User: The target is a DUF1842 domain-containing protein from unclassified Planctomycetota: MEIEAFLLCDAATEQQGKLNILGAFDNIWAKQLPAKHPQCSIAARIRFETIEQGDHSVRIQIIDEDGHNIAPKLEGQIAFRPGPNLGSSAANLILNIHGLEFKKYGRYQIDLAVDSQIQASLPLRVSEVPTKPGM

The starting design is a 94-residue minibinder: SEEDEEEDYSGYFLELILGGLGVDQKFKAKTVYKLKKSDSPELTERKIERIREFYEEYAERQREKGYKVELEFEVDENLKVTVEVEIEYKAPEQ

Co-folded model of the target and the binder:
């Protein structure tokens, strides 16, 4: 099993096995707290080999630097049952999140677990916007 | 006098989109909202309705793409709203 993609981005789409990722990022700028981020996406592409057929649990967590979840854990399952002509297959997963709230500046982490083992992690920083307005 | 839609759920909305070639995939996710006990009964009911409407529209969009989607909503006595989304992709012709 391999994680072929795991990104936090502005938007993601999936069409006919193609994963499109727009605006991968690792920093959010906020003028004040608490901050609600209007829209983001977490996109993953997970490859399973034929020997790994069966059910696989998937979990995504977003945690602050104190280890507290800032949202409920996202839990799901992928049932991989390959056809006779497939050696391996990749599952595409997109989580669109509207209005995710951050209560403090600092470091956050997004973890992807497969079968109860963390397989990938993304950094995220929430940073204070300088008070000087732009043009 | 109605409240702004985004003023105070203290929650986020999720959409789960699946894809891939040549595999059956079934994924479910659970989202939990804790509503304020200090809200009026009318505002509380509007917030619950907005949560339901969001996920029903999401499910309809996925069903139009040919996915099987099931939703489960629960509201307990502590104003905890639980939404479970189950979405299934069946690969063509096994």
């Amino acid at each position: 099993m391999e994680i072929e993609a795991f990104l936090l981005c502005d938007a993601a789409t999936e069409q006919q096995g193609k994963l499109n990722i727009l605006g991968a990022f690792d920093n959010i700028w906020a003028k004040q707290l608490p901050a609600k981020h209007p829209q983001c996406s977490i996109a993953a592409r997970i490859r399973f080999e034929t020997i790994e057929q069966g059910d696989h649990s998937v979990r995504i967590q977003i945690i602050d630097e104190d280890g507290h979840n800032i949202a409920p854990k996202l839990e799901g399952q992928i049932a991989f049952r390959p056809g006779p002509n497939l050696g391996s297959s990749a599952a595409n997963l997109i989580l669109n999140i509207h209005g995710l709230e951050f209560k403090k500046y600092g470091r956050y982490q997004i973890d992807l677990a497969v079968d109860s083992q963390i397989q990938a992690s993304l950094p995220l920083r929430v940073s204070e916007v300088p008070t000087k307005p732009g043009m | 006098s109605e409240e702004d839609e985004e003023e105070d759920y203290s929650g986020y909305f999720l959409e789960l989109i699946l894809g891939g070639l040549g595999v059956d995939q079934k994924f479910k996710a659970k989202t939990v909202y804790k509503l304020k006990k200090s809200d009026s009964p009318e505002l509380t009911e509007r917030k619950i309705e907005r949560i339901r409407e969001f996920y029903e529209e999401y499910a309809e969009r996925q069903r139009e793409k040919g996915y099987k989607v099931e939703l489960e909503f629960e509201v307990d006595e502590n104003l905890k709203v639980t939404v479970e989304v189950e979405i299934e992709y069946k690969a063509p012709e096994q």

Where do they meet?

Model: The binder's first strand pairs, backbone to backbone, with target Asn92, Ile94, Asn96 and His98. Its second strand covers a hydrophobic patch including target Val58, Ile78, Phe80 and Leu93. Nothing here is measured: all structures and effects on binding are predictions.

User: The first round makes p.Phe13Met, p.Glu15Asp and p.Leu18Asn in the binder's first strand. Phe13 lies against target His98, Glu15 hydrogen-bonds to target Asn96 and His98, and Leu18 makes little contact. Which binds more strongly, variant or start?

Model: Neither; they are predicted to be about equivalent, so the start stays. The strand slips by two residues, pairing binder Met13 with target Asn96 and binder Asp15 with target Ile94. The new pairing may compensate for the old.

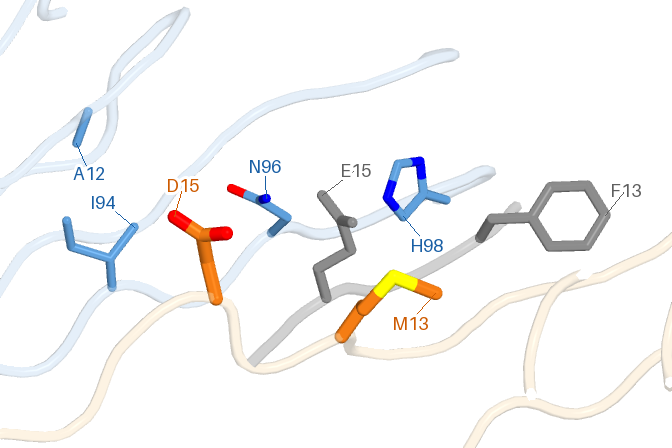
Edits p.Glu15Asp and p.Phe13Met, with the old binder overlaid on the new pose, old side chains gray, new ones orange, and target Ile94, Asn96 and His98 blue. In every panel, a dashed line is a polar contact in that particular model; a bond that most other predictions lack is treated as absent in the text.

User: Next, p.Glu15Pro replaces that same glutamate, and p.Val23Pro a second-strand valine touching target Phe80 and Ser89. Is binding more or less avid?

Model: Far less avid, the prediction suggests. Binder Pro15 loses the bonds to target Asn96 and His98, binder Pro23 has no lasting contact, and the pose shifts. Proline lacks a backbone amide hydrogen, which probably disrupts strand pairing.

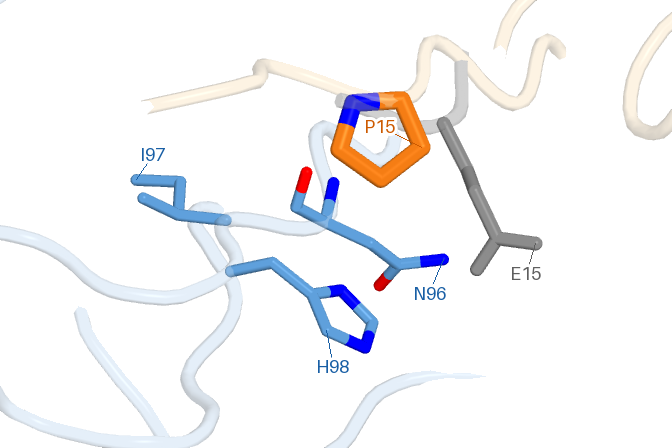
Edit p.Glu15Pro beside target Asn96, Ile97 and His98.

User: Consider p.Leu18Phe, p.Gly19Thr and p.Asp24Glu. Binder Leu18 grazes target Leu93, binder Gly19 pairs with target Asn92, and binder Asp24 forms a salt bridge with target Arg81. The binding consequence?

Model: None, as modelled, so the start stays. Binder Phe18 reaches target Ile78 and Ala91, and binder Thr19 hydrogen-bonds to target Glu14, but the salt bridge disappears. Gains and losses may cancel.

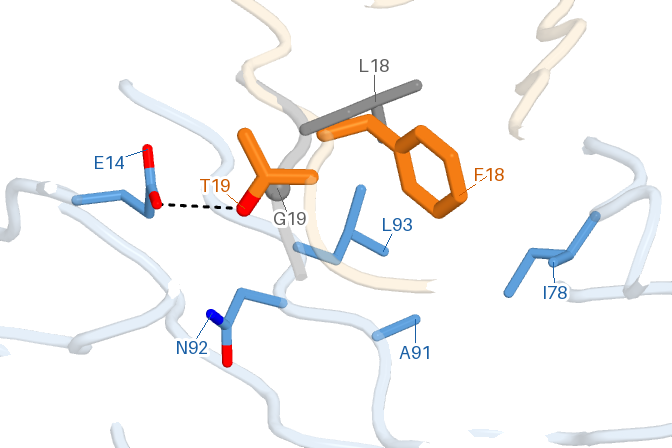
Edits p.Gly19Thr and p.Leu18Phe near target Glu14, Ile78, Ala91 and Asn92.

User: With p.Phe13Trp, the old residue both pairs with and rests against target His98. True or false: the variant would outperform the best design so far.

Model: False; a tie is predicted, and the edit is dropped. Tryptophan keeps both interactions, so its larger ring seems to add little.

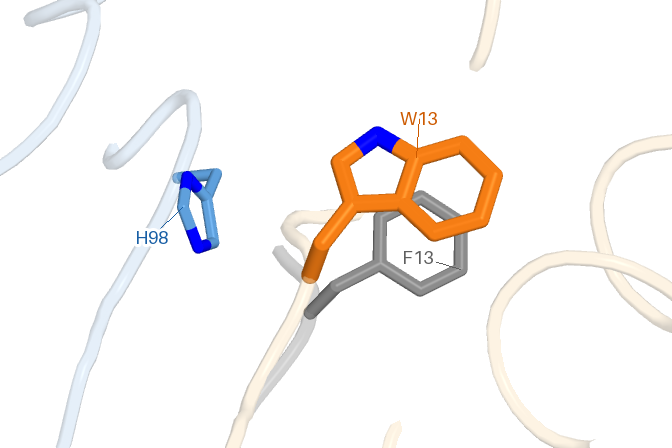
Edit p.Phe13Trp beside target His98.

User: In the second strand, p.Lys26Arg replaces a lysine that only brushes target Gln77. Might it bind more poorly?

Model: No; it is expected to bind better and becomes the best design so far. Binder Arg26 forms a backbone hydrogen bond with target Gln77, and binder Thr31 meets target Pro72. Since the charge is unchanged, arginine may help by settling the strand against the target.

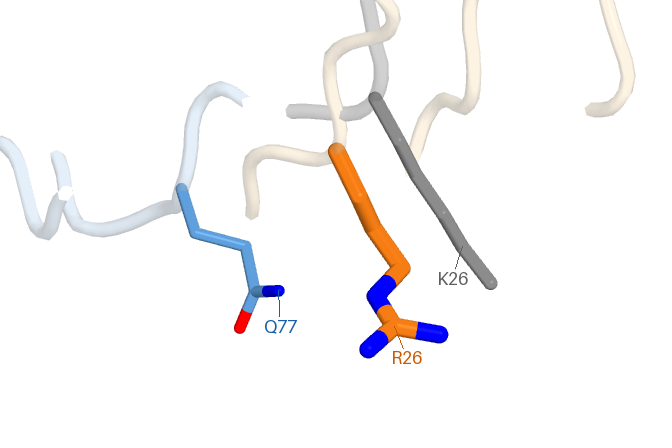
Edit p.Lys26Arg beside target Gln77.

User: Now take p.Glu15Ala, p.Asp24Ile and p.Arg26Val, where the old backbones pair with target Asn96, Ala79 and Gln77 respectively. How does this rank against the best design so far?

Model: The reference is predicted to bind far more strongly. Binder Ala15 keeps its backbone bond, but Ile24 and Val26 lose theirs. A loosened second strand is a plausible cause, though losing the glutamate may also matter.

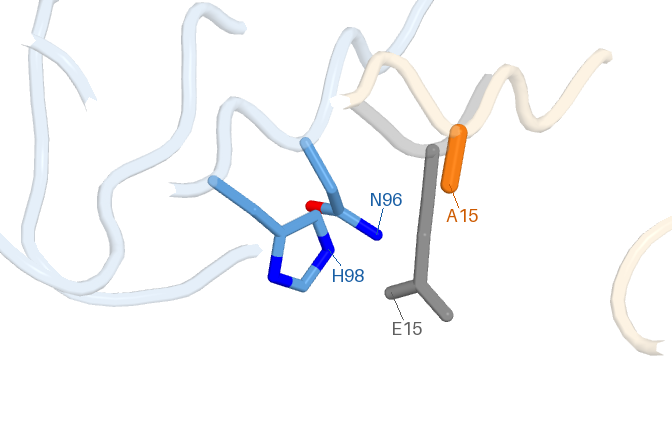
Edit p.Glu15Ala near target Asn96 and His98.

User: Binder Leu16 touches target Leu74 and Leu95, binder Leu18 target Leu93, and binder Gln25 target Ile78. After p.Leu16Lys, p.Leu18Asn and p.Gln25Met, is binding more or less avid?

Model: Apparently neither; computed binding is similar, and the edits are set aside. The pose is different, however: binder Lys16 and Asn18 pair with target Gln77 and Glu75, while binder Met25 meets target Leu95. The tie therefore says little about polar residues in the original arrangement.

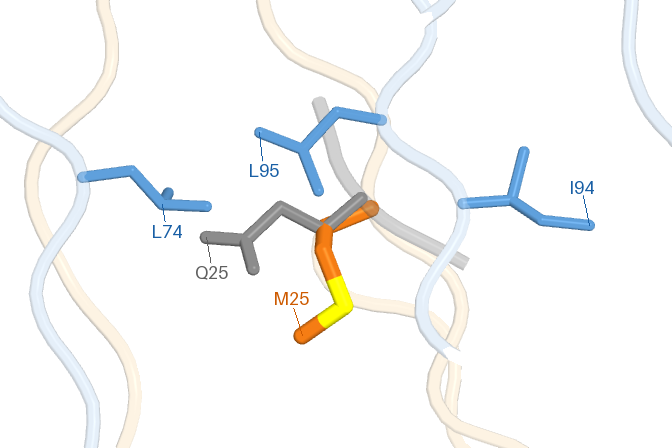
Edit p.Gln25Met near target Leu74, Ile94 and Leu95, with the old binder overlaid on the new pose.

User: In a binder loop, p.Gly11Ala replaces a glycine that skims target Lys36, His98 and Gly99. A verdict on the effect?

Model: Decline, by prediction. Alanine makes the same faint contacts, so they don't explain it. The loop may need glycine's backbone freedom.

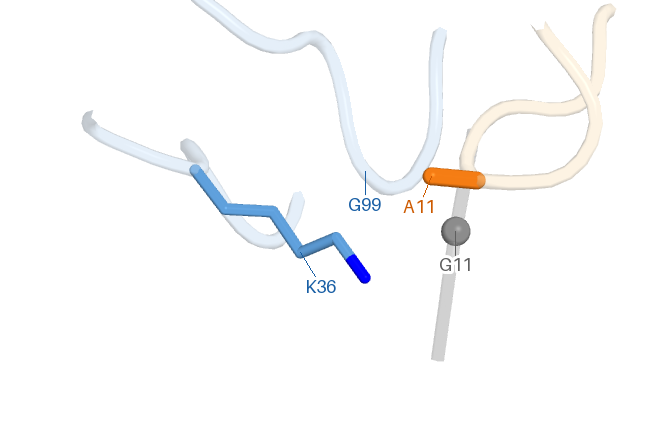
Edit p.Gly11Ala near target Lys36 and Gly99.

User: This round combines p.Tyr12Ala, p.Gly19Phe and p.Lys28Phe. Binder Tyr12, in that loop, rests on target Ala71, Pro72, Ile97 and Leu100; binder Gly19 and Lys28 pair with target Asn92 and Glu75. True or false: the variant would bind better.

Model: False; it is predicted to underperform. Binder Ala12 gives up the tyrosine's packing and the pose shifts, with binder Phe19 against target Glu14, Asn92 and Ile94, and binder Phe28 pairing with target Gln77. Uncovering the hydrophobic patch near position 12 may contribute, but no edit is isolated.

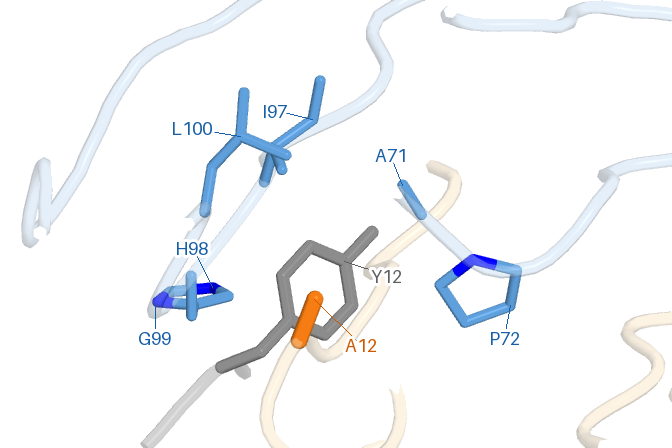
Edit p.Tyr12Ala near target Ala71, Pro72, Ile97 and Leu100.

User: What of p.Glu15Tyr and p.Lys28Ala, where the old backbones bond to target Asn96 and Glu75? Might binding be poorer?

Model: Yes, much poorer binding is expected. Binder Tyr15 still bonds to target Asn96, but binder Ala28 loses its pairing, and binder Val23 leaves target Ile78 and Ala91. The second strand may be lifting away, and either edit could be responsible.

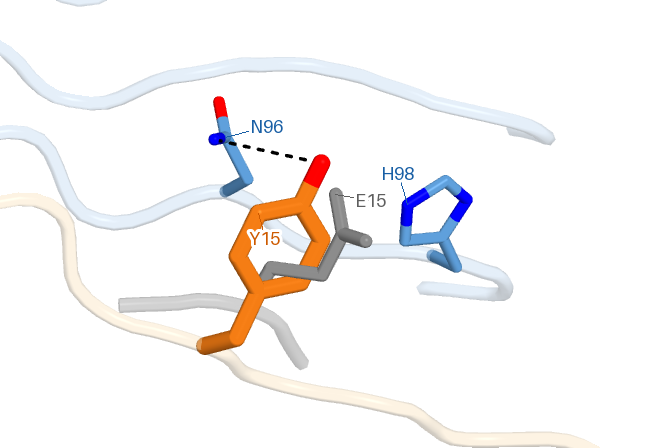
Edit p.Glu15Tyr beside target Asn96 and His98.

User: Binder Phe27 nestles among target Val58, Leu74, Glu75, Gly76, Ile78 and Leu93. Rank p.Phe27Glu against the best design so far.

Model: The reference binds more strongly in the prediction. Binder Glu27 loses that packing and merely grazes target Gln77. A carboxylate is costly to bury, so this lone edit suggests the patch needs a hydrophobic side chain.

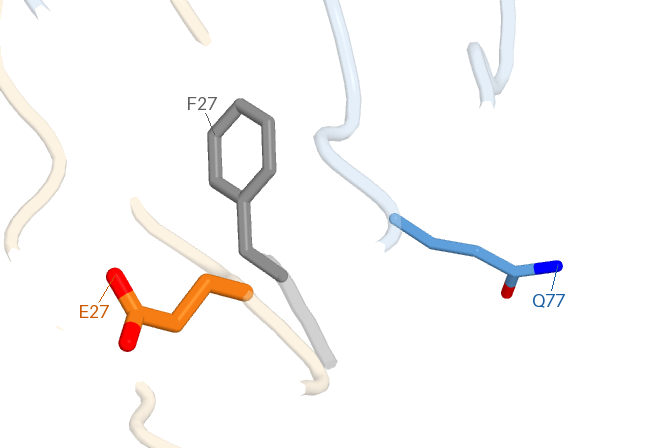
Edit p.Phe27Glu near target Gln77, with the old binder overlaid on the new pose.

User: Binder Ile17 pairs with and lies against target Ile94, while binder Gln25 touches target Ile78. After p.Ile17Met and p.Gln25Tyr, does it bind more or less avidly?

Model: Less avidly, as modelled. Binder Met17 pairs with target Asn92 instead. Binder Tyr25 covers target Ile78 and Ala91 and hydrogen-bonds to target Ala90, while binder Val23 loses its hold there. Altered pairing or crowding could be the cost.

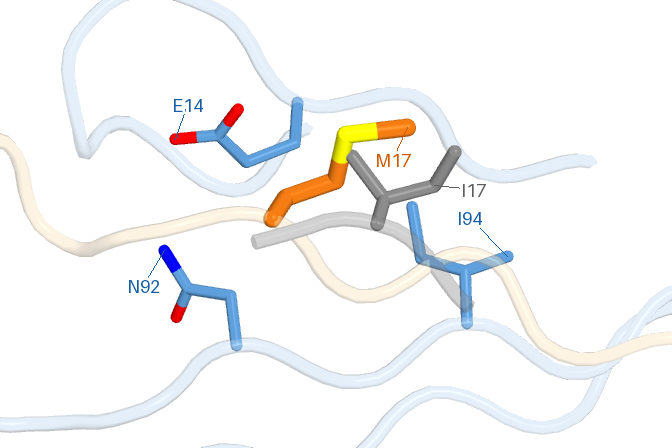
Edit p.Ile17Met near target Glu14, Asn92 and Ile94, with the old binder overlaid on the new pose.

User: Next come p.Gly19Ser, at the glycine paired with target Asn92, and p.Lys65Arg, at a helix lysine without lasting target contact. The consequence?

Model: Improvement, by prediction, and both edits carry forward. Binder Ser19 keeps the backbone pairing and adds hydrogen bonds to target Glu14 and Asn92, while binder Arg65 stays off the interface. A small hydroxyl suiting this polar spot is the likelier reason, although the edits are not separated and threonine's earlier combination only ties.

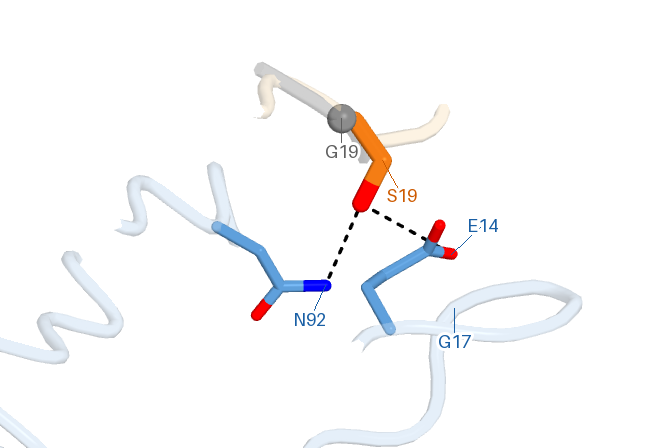
Edit p.Gly19Ser near target Glu14, Gly17 and Asn92.

User: Now p.Tyr12Val, p.Gln25Phe and p.Lys30Gln. Binder Tyr12 touches target Ala71 and Pro72, binder Gln25 touches target Ile78 and bonds to target Asn92's backbone, and binder Lys30 brushes target Pro72. True or false: this would outperform the best design so far.

Model: True, it is predicted to, and all three are kept. Binder Val12 contacts target Ala71, Pro72 and Leu100, binder Phe25 covers target Ile78 and Ala91, and binder Gln30 remains peripheral. Better hydrophobic fit seems plausible. Tyrosine at 25 reaches the same residues in a losing combination, so the ring alone cannot be credited.

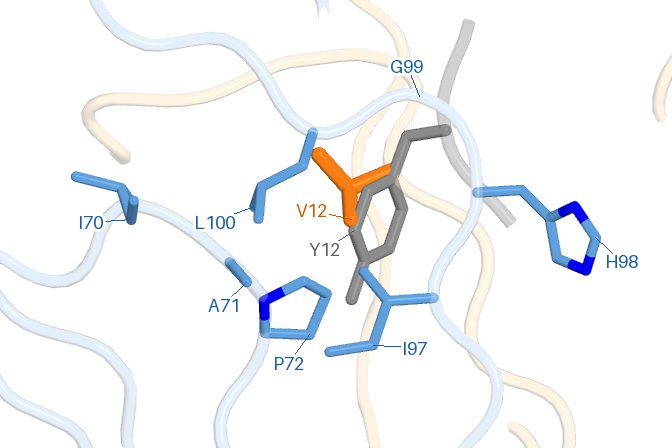
Edit p.Tyr12Val near target Ala71, Pro72 and Leu100.

User: Take p.Leu14Met, p.Val23Ile and p.Gln30His. Binder Leu14 sits against target Pro72, Leu95 and Ile97, binder Val23 against target Ile78 and Phe80, and binder Gln30 just reaches target Pro72. Might this bind more poorly?

Model: Yes, far poorer binding is expected. Binder Met14 adds target Leu74, binder Ile23 moves to target Ser89, Ala90 and Ala91, and binder His30 changes little. Leaving target Ile78 and Phe80 may hurt, but the contacts hardly explain so large a drop.

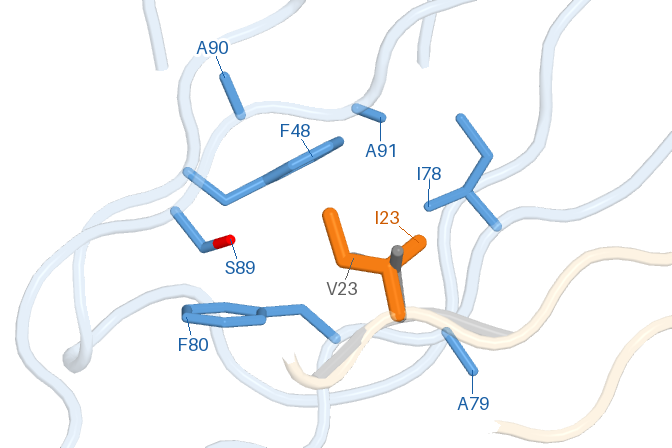
Edit p.Val23Ile among target Ile78, Phe80, Ser89, Ala90 and Ala91.

User: Binder Glu15 bonds to target Asn96 through backbone and side chain, and binder Arg26 pairs with target Gln77. Rank p.Glu15Phe with p.Arg26Gly against the best design so far.

Model: The reference is computed to bind far more strongly. Binder Phe15 keeps the backbone bond but loses the side-chain one, and binder Gly26 pairs with target Ala79 in a shifted pose. Lost polar bonding and a more flexible strand may both contribute.

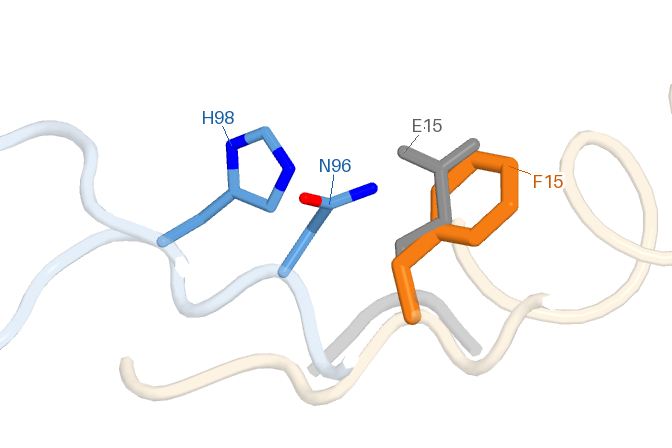
Edit p.Glu15Phe beside target Asn96 and His98.

User: Which design is best overall?

Model: The one carrying p.Tyr12Val, p.Gly19Ser, p.Gln25Phe, p.Lys26Arg, p.Lys30Gln and p.Lys65Arg. It is predicted to bind far better than the start, with a confidently modelled interface.

Its sequence is: SEEDEEEDYSGVFLELILSGLGVDFRFKAQTVYKLKKSDSPELTERKIERIREFYEEYAERQRERGYKVELEFEVDENLKVTVEVEIEYKAPEQ

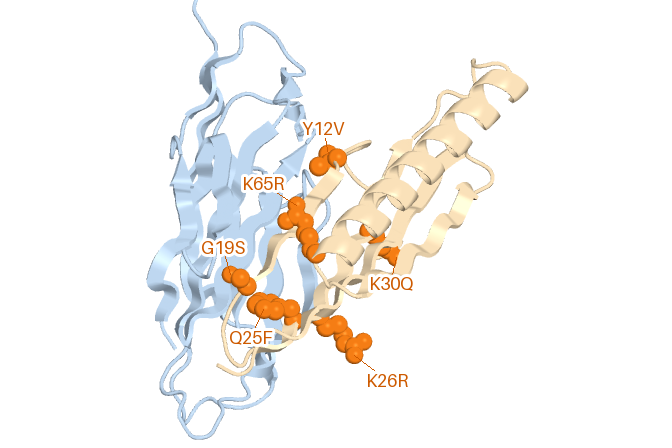
The final complex, with the target pale blue, the binder pale orange, and side chains that differ from the start as orange spheres.

User: What does this target want from a binder?

Model: The predictions favor two binder strands that pair with the target's, one along target Asn92 to His98 and the other along target Glu75 to Arg81. Hydrophobic side chains cover the surface between and beside them: binder Val12, Leu14, Leu16, Val23, Phe25 and, with the most direct support, Phe27. They also favor arginine at binder position 26, small polar serine at 19 and glycine at 11. An acidic residue seems preferred at 15, since every variant lacking one fares far worse, though always alongside other edits.

They argue against proline in the strands, negative charge at binder position 27 and, less certainly, replacing binder Val23 or Lys28 or shrinking position 12 to alanine. Extra bulk alone brings no dependable predicted gain, so keeping both strands paired comes first.